# Design review: a nanobody against an amidase domain-containing protein

## The starting design and how it sits

The target is an amidase domain-containing protein, possibly just one domain of it, and the binder is a 120-residue nanobody. Nothing here was measured: all structures and effects on binding are a model's predictions.

Target sequence: MRYERRQDAAYRAGQLAVTNLQAALALAGLVLPSLSNDGPVGCRGLVRLGGCSTDLANRLAEVIAAGAHALQDR

Starting nanobody: QVQLVESGGGLVQAGGSLRLSCAASGSIDSIKVMGWYRQAPGKQREVVATSLGPDLTYYADSVKGRFTISRDNDKNTVDLQMNNLKPEDTADYYCRAITVDRDNEVYDYWGQGTQVTVSS

Modelled complex:
Amino acid sequence: MRYERRQDAAYRAGQLAVTNLQAALALAGLVLPSLSNDGPVGCRGLVRLGGCSTDLANRLAEVIAAGAHALQDR
Amino acid sequence: QVQLVESGGGLVQAGGSLRLSCAASGSIDSIKVMGWYRQAPGKQREVVATSLGPDLTYYADSVKGRFTISRDNDKNTVDLQMNNLKPEDTADYYCRAITVDRDNEVYDYWGQGTQVTVSS
């Protein structure tokens, strides 16, 4: 019974993470076409980012690097 | 297609409060992001607050602790509660929505804006 509640919470955490990541990607004009909630696994959340084109991966890398630099300058 | 209509702007004294509201209609299930932006005369449009997911929100440093964005998925609205207003908050405020359709195309939509004037 405690494990079932933990698994439900882990599943909902995965749904929330997918929603948040989809929104952040959309801000950058990006879509990960295979992004999915694959949890729960061992009462933990799991999100699958999935495969994407090399062009998308490079664009994502640019956005992440820009964000990381902005955080360091604070 | 998404249509956005802002309301709630006006004139308020410094230290006062206003609540802006933005109602979305049309293809609202495709909306991934909603947020508020502002543009003061002679300045570039800047982000004020963005509602990314139910528990993930971004605020510009200049408004943190004073402004609160909230989203109501049942009414398809995004509101901006603005407290402790300062003259530098004077601007046209715009609602923005970003959609992703079934073909994974990303679109931007903007409202017509609502004016907020904060007098000292």

Residues are numbered sequentially along each chain, not by an antibody scheme.

The nanobody lies along a target helix and the loop that follows it. In CDR2, Pro54, Asp55 and Leu56 cover target Leu16 and Asn20. Binder Lys32, Val33, Leu52 and Ile98 surround a hydrophobic patch formed by target Ala23, Ala26 and Leu27. In CDR3, Val100, Asn104 and Val106 reach the target loop at Gly29 and Val31. Framework Asp61 forms a salt bridge with target Arg74, which also lies near the like-charged binder Lys64.

Each mutant is made from and compared with the parent, the best design up to that point.

## CDR2 and its neighbors along the helix

The first mutant is Pro54→Ala/Asp55→Thr/Val100→Leu. In the parent, Pro54 and Asp55 touch target Leu16, Asp55 hydrogen-bonds to target Asn20, and Val100 rests on target Val31. The mutant ranks better and becomes the parent.

Ala54 meets target Thr19, and target Asn20 now has backbone hydrogen bonds with Ala54 and Thr55, plus a bond to the Thr55 side chain. Leu100 shifts to target Gln22. Lys32 gains a hydrogen bond to Gln22 and contact with target Ala23, Leu52 reaches target Ala24, and Val106 leaves target Gly29. Replacing proline frees a backbone NH, which plausibly helps, though the three changes cannot be credited separately.

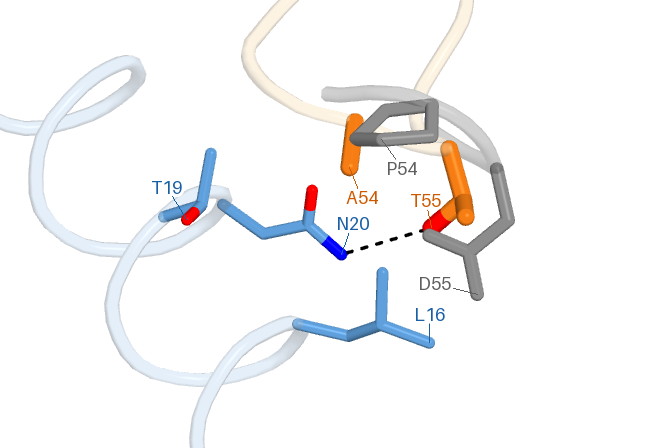
Pro54→Ala and Asp55→Thr beside target Leu16, Thr19 and Asn20, with old side chains gray, new ones orange and target residues blue. Only one of the repeated predictions is pictured each time, with dashes for its possible hydrogen bonds; the text counts only contacts that most of the models share.

Leu52→Ala/Gly53→Ala/Val106→Pro alters a leucine lying over target Ala23, Ala24 and Leu27, a glycine grazing target Thr19, Asn20 and Ala23, and a valine now on target Ala26. Predicted binding is far weaker. The model cannot place this mutant reliably, so it offers no contacts to interpret. Lost hydrophobic bulk, crowding at position 53 and a constrained CDR3 backbone are all possible causes.

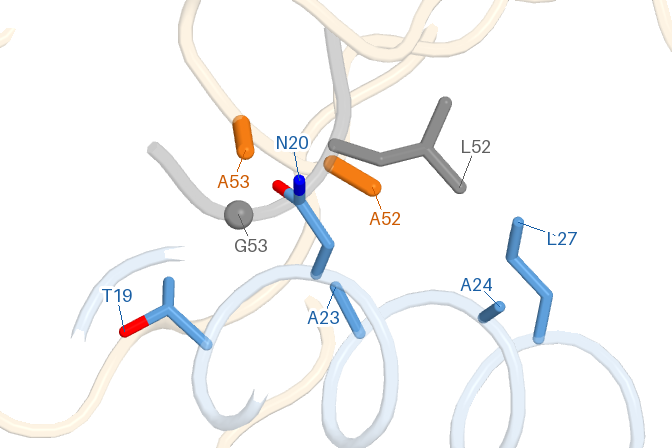
Leu52→Ala and Gly53→Ala with target Thr19, Asn20, Ala23, Ala24 and Leu27.

Leu56→Ile moves the branch point of a side chain resting against target Asn20. The ranking is about the same, and the parent stays. Isoleucine keeps that contact, although Ala54 loses target Thr19, so either aliphatic shape seems acceptable.

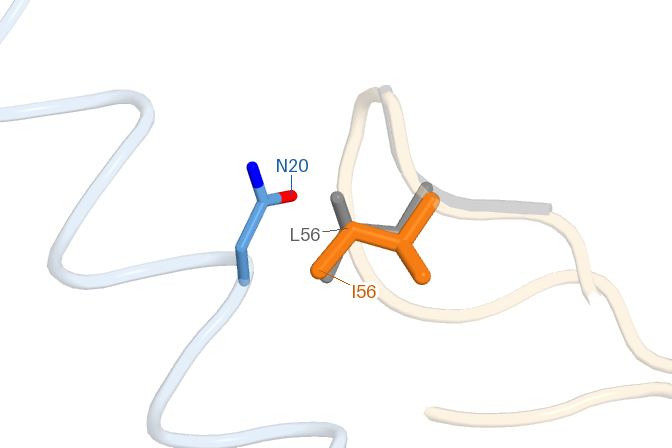
Leu56→Ile next to target Asn20.

In Thr55→Ser/Asn104→Tyr, the outgoing threonine hydrogen-bonds to target Asn20 and the asparagine touches target Val31. This mutant ranks worse. Serine keeps the hydrogen bonds and tyrosine adds target Pro33, while Ala54 loses target Thr19. That same loss accompanies the neutral Leu56→Ile, so the contacts do not readily explain the result.

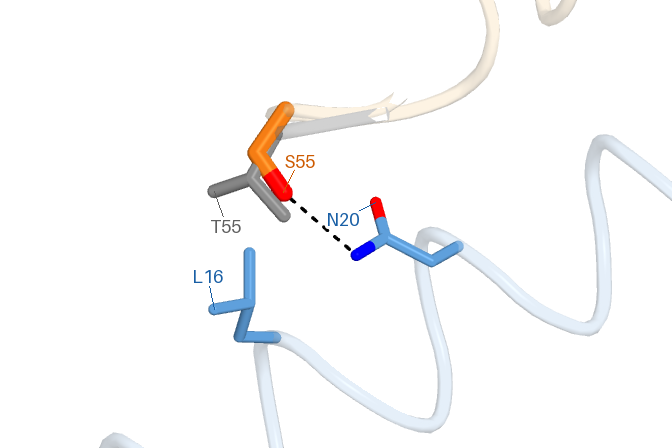
Thr55→Ser near target Leu16 and Asn20.

Leu52→Ile changes only the residue covering target Ala23, Ala24 and Leu27. It is predicted to bind better and is carried forward. Ile52 touches the same residues, so the contacts alone give no reason; its β-branched shape may fit the shallow, alanine-rich surface more snugly.

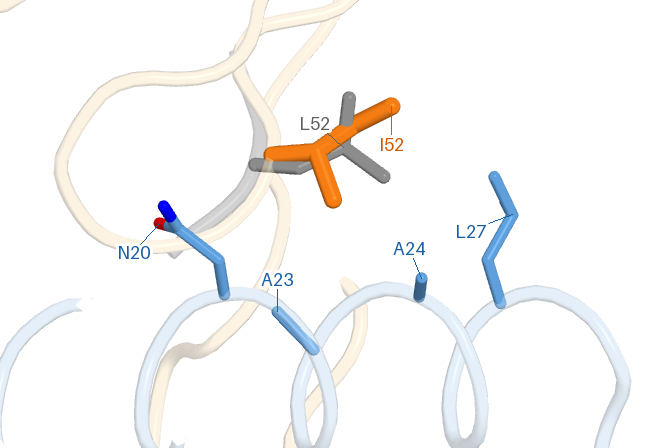
Leu52→Ile with target Asn20, Ala23, Ala24 and Leu27.

## The helix face between CDR2 and CDR3

Gly53→Asn/Arg96→Thr/Ile98→Leu replaces the glycine that skims the helix, an arginine at the edge of target Leu27, and an isoleucine seated on target Ala26 and Leu27. It ranks far worse, with no dependable binding orientation. Position 53 may lack room for a side chain, but either CDR3 change could also be responsible.

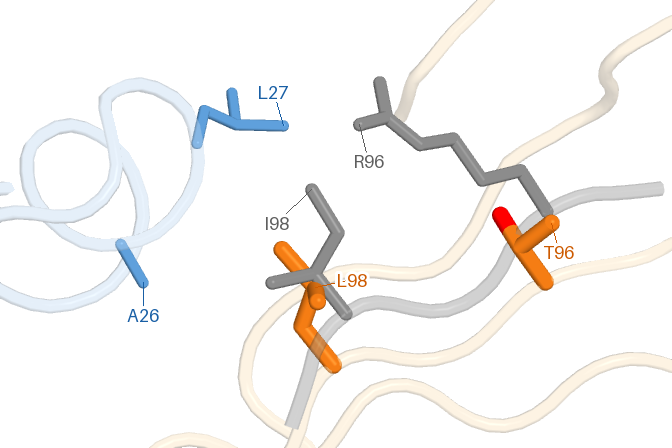
Ile98→Leu and Arg96→Thr beside target Ala26 and Leu27.

Leu100→Ile swaps the residue against target Gln22 for its isomer. Predicted binding is essentially unchanged, and Leu100 stays. Ile100 touches target Gln22, Ala26 and Val31, and Lys32 also settles against Gln22, showing that extra contacts need not improve a design.

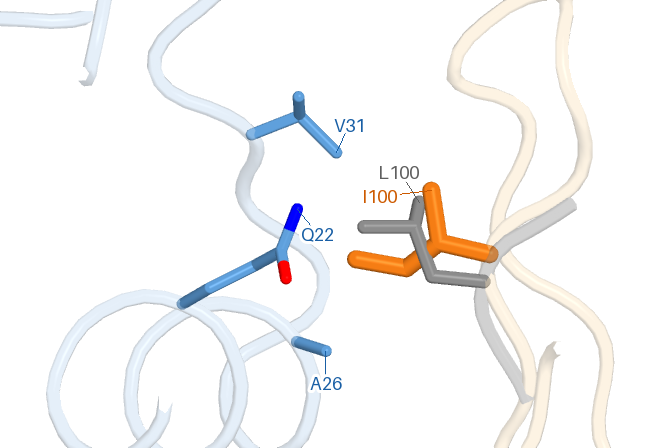
Leu100→Ile with target Gln22, Ala26 and Val31.

Ala54→His/Asn104→Ser acts at both ends of the site. Ala54 touches target Thr19 and bonds through its backbone to target Asn20, while Asn104 lies on target Val31. The mutant is predicted to bind worse. Histidine keeps alanine's contacts and adds target Leu16, but serine hardly reaches Val31. The cost could come from looser loop contact or from fitting a bulky polar ring against the helix.

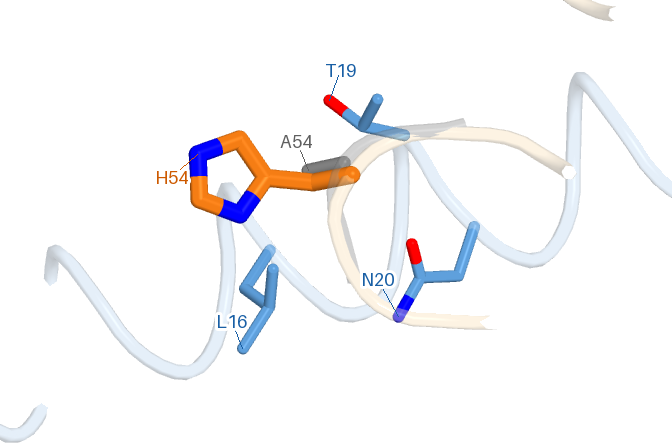
Ala54→His beside target Leu16, Thr19 and Asn20.

Ala54→Glu/Leu100→Thr/Val106→Phe changes the same alanine, along with the leucine on target Gln22 and the valine on target Ala26. It ranks far worse. Glu54 adds target Leu16, Phe106 spreads over target Ala26, Gly29, Leu30 and Val31, and Thr100 has no lasting contact. A charge beside hydrophobic Leu16, or the lost packing at position 100, may outweigh anything the ring provides.

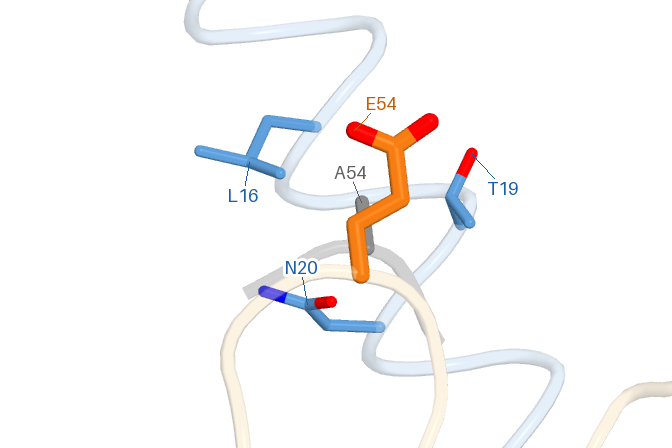
Ala54→Glu with target Leu16, Thr19 and Asn20.

Leu56→Tyr puts an aromatic ring where leucine meets target Asn20. Predicted binding is weaker. Tyrosine still touches Asn20 and Ala54 loses target Thr19, just as with isoleucine. The contacts do not distinguish the two, but the outcomes suggest a preference for a modest aliphatic side chain.

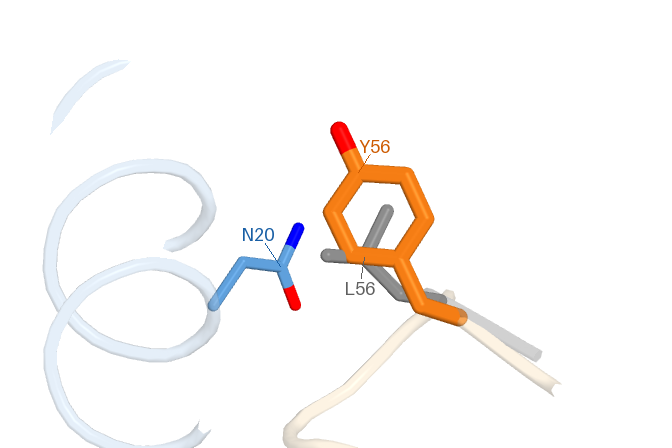
Leu56→Tyr next to target Asn20.

Ile98→Phe enlarges the residue spanning target Ala26 and Leu27. The mutant ranks worse. Phenylalanine holds Leu27 but loses Ala26, probably because a flat, rigid ring follows the helix surface less well.

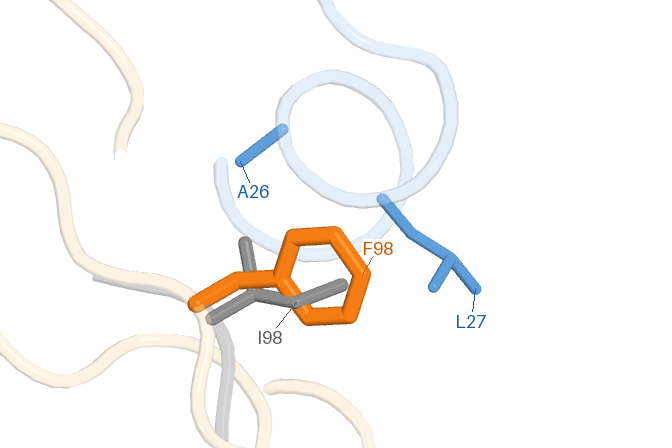
Ile98→Phe beside target Ala26 and Leu27.

Tyr58→His/Leu100→Val changes a tyrosine that only brushes target Arg74 and the leucine on target Gln22. It ranks level with the parent and is not adopted. His58 makes no consistent contact, Val100 just grazes target Ala26 and Val31, and Val106 moves from Ala26 to target Gly29. Neither replaced side chain appears essential.

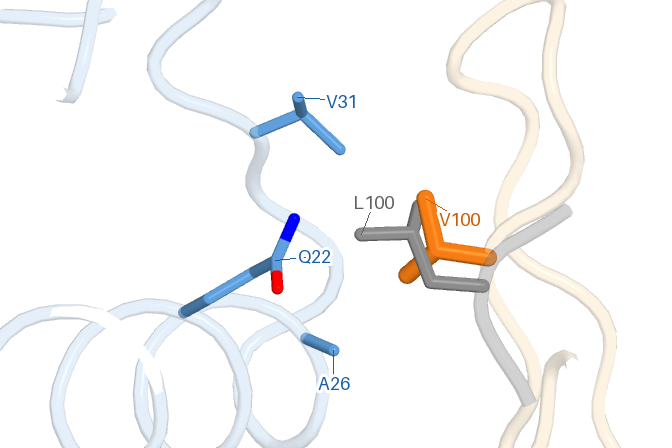
Leu100→Val with target Gln22, Ala26 and Val31.

## CDR1, the helix and the adjoining loop

In Lys32→Gln/Val106→Ile, the parent's lysine hydrogen-bonds to target Gln22 and touches target Ala23, and its valine sits on target Ala26. Predicted binding is stronger, and both changes pass into the parent. Gln32 keeps the hydrogen bond while lying against Gln22, Ala23 and Ala26. Ile106 extends from Ala26 to target Gly29, Leu30 and Val31. A closer neutral fit on the helix and wider hydrophobic cover of the loop may both contribute, but neither is tested alone.

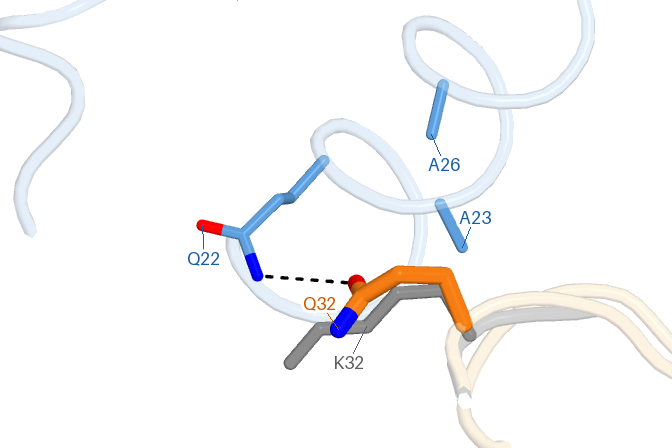
Lys32→Gln beside target Gln22, Ala23 and Ala26.

Thr55→Gln/Ile106→Asn replaces a hydrogen-bond partner of target Asn20 and the isoleucine covering the target loop. This mutant is predicted to bind far worse. Gln55 touches target Leu16 and keeps the backbone bond to Asn20, but loses the side-chain bond. Asn106 retains only target Ala26, and Gln32 loses its hydrogen bond to target Gln22. Loosening both ends of the interface likely accounts for the large drop.

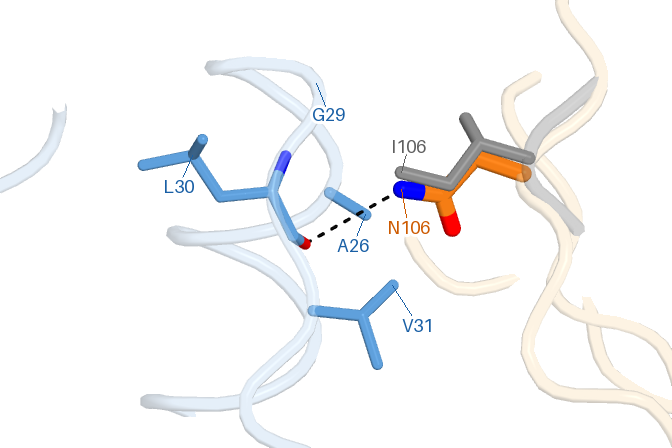
Ile106→Asn with target Ala26, Gly29, Leu30 and Val31.

Val33→Phe/Ile98→Asp/Leu100→Val involves the valine on target Ala23 and Leu27, the isoleucine on target Ala26 and Leu27, and the leucine on target Gln22. It ranks far worse, and the model settles on no trustworthy complex. Since Val100 is tolerated in an earlier mutant, the likelier causes are a large ring at position 33 or a carboxylate facing the hydrophobic patch.

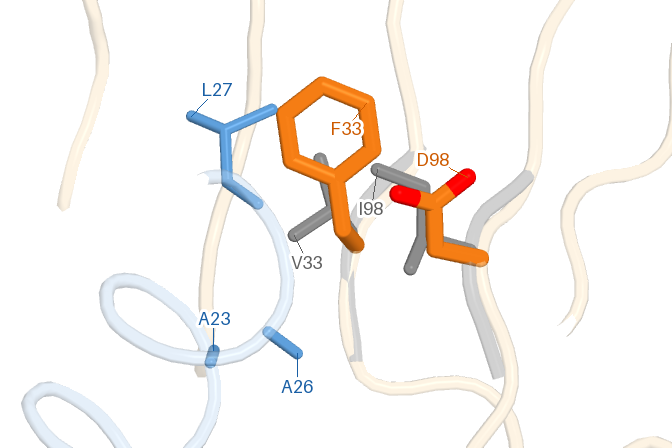
Val33→Phe and Ile98→Asp, overlaid on the parent's pose, with target Ala23, Ala26 and Leu27.

Ala54→Pro/Leu100→Phe restores the starting residue where alanine meets target Thr19 and Asn20, and enlarges the leucine on target Gln22. Predicted binding is much weaker. Pro54 touches target Leu16, Thr19 and Asn20, but positions 54 and 55 both lose their backbone hydrogen bonds. Phe100 adds target Val31, while Gln32 loses its packing against target Gln22 and Ala26. Proline's missing NH is an explanation consistent with the first mutant, though phenylalanine may share the blame.

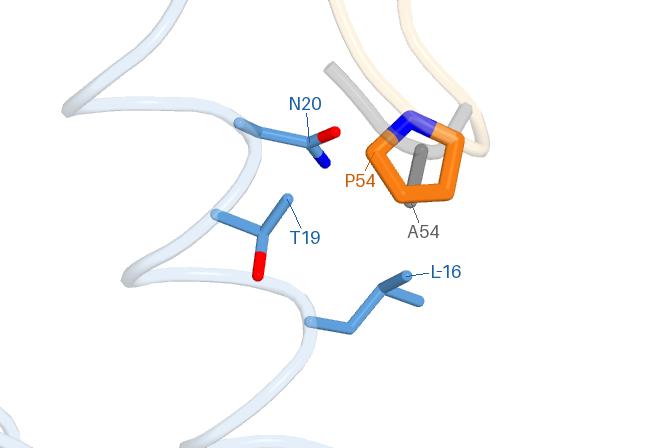
Ala54→Pro beside target Leu16, Thr19 and Asn20.

Gln32→Met/Gly53→Val/Leu100→Gln changes both residues that engage target Gln22, plus the glycine close to target Thr19, Asn20 and Ala23. The mutant ranks far worse and cannot be positioned with confidence. Methionine cannot reproduce glutamine's hydrogen bonding, and valine may push CDR2 off the helix, but both explanations are conjecture.

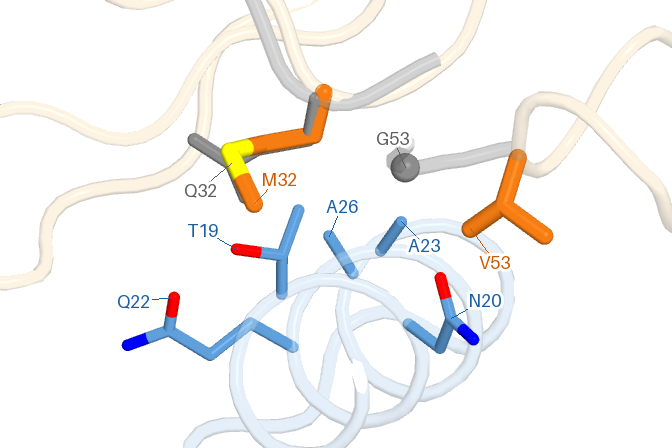
Gln32→Met and Gly53→Val with target Thr19, Asn20, Gln22, Ala23 and Ala26.

Asn104→Asp puts a charge on the residue touching target Val31. The ranking hardly moves, and the parent is kept. Aspartate has a similar shape and preserves the contact, perhaps leaving its charge in solvent.

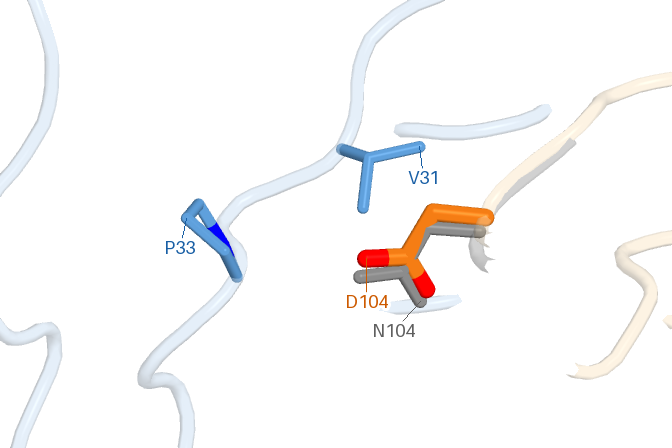
Asn104→Asp near target Val31 and Pro33.

## The whole interface

The best design carries Lys32→Gln/Leu52→Ile/Pro54→Ala/Asp55→Thr/Val100→Leu/Val106→Ile. It ranks far better than the start, and its interface is predicted with confidence.

Final nanobody: QVQLVESGGGLVQAGGSLRLSCAASGSIDSIQVMGWYRQAPGKQREVVATSIGATLTYYADSVKGRFTISRDNDKNTVDLQMNNLKPEDTADYYCRAITLDRDNEIYDYWGQGTQVTVSS

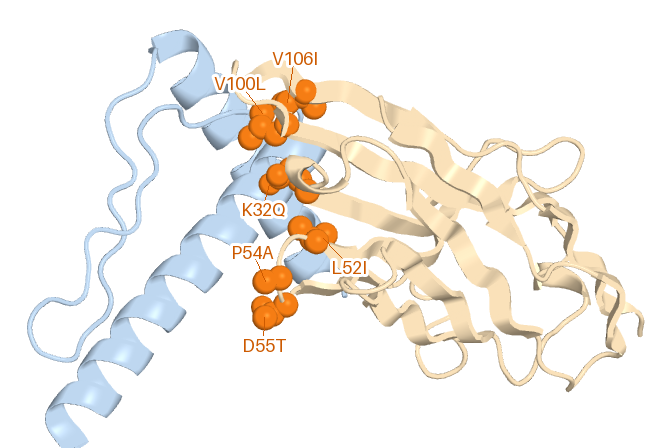
The final complex, with the target pale blue, the binder pale orange and side chains that differ from the start as orange spheres.

## What this target wants from a binder

The predictions favor branched aliphatic side chains over the target's Ala23, Ala24, Ala26 and Leu27 patch, supplied by binder Val33, Ile52 and Ile98. Single changes support isoleucine over leucine at 52 and over phenylalanine at 98. Binder Ile106 continues this cover onto target Gly29, Leu30 and Val31.

The favored polar contacts are with target Asn20 and Gln22. Asn20 appears best served by a small binder residue with a free backbone NH at 54, threonine at 55, and leucine or isoleucine at 56, while Gln22 pairs with binder Gln32. The evidence for positions 32, 54, 55 and 106 comes only from combined changes.

The predictions allow more freedom at binder position 100, which accepts leucine, isoleucine or valine, and at 104, which accepts asparagine or aspartate. The salt bridge from binder Asp61 to target Arg74 persists, but its value is untested.

They disfavor the aromatic residues tried at binder positions 56 and 98. Less directly, they argue against proline or bulky polar residues at 54, a large ring at 33, a charge at 98 and a polar residue at 106. Gly53 is best retained, since every mutant replacing it lacks a reliable pose, although each also carries other changes. Overall, the predictions favor a close fit and intact hydrogen bonds over larger side chains that merely touch more of the target.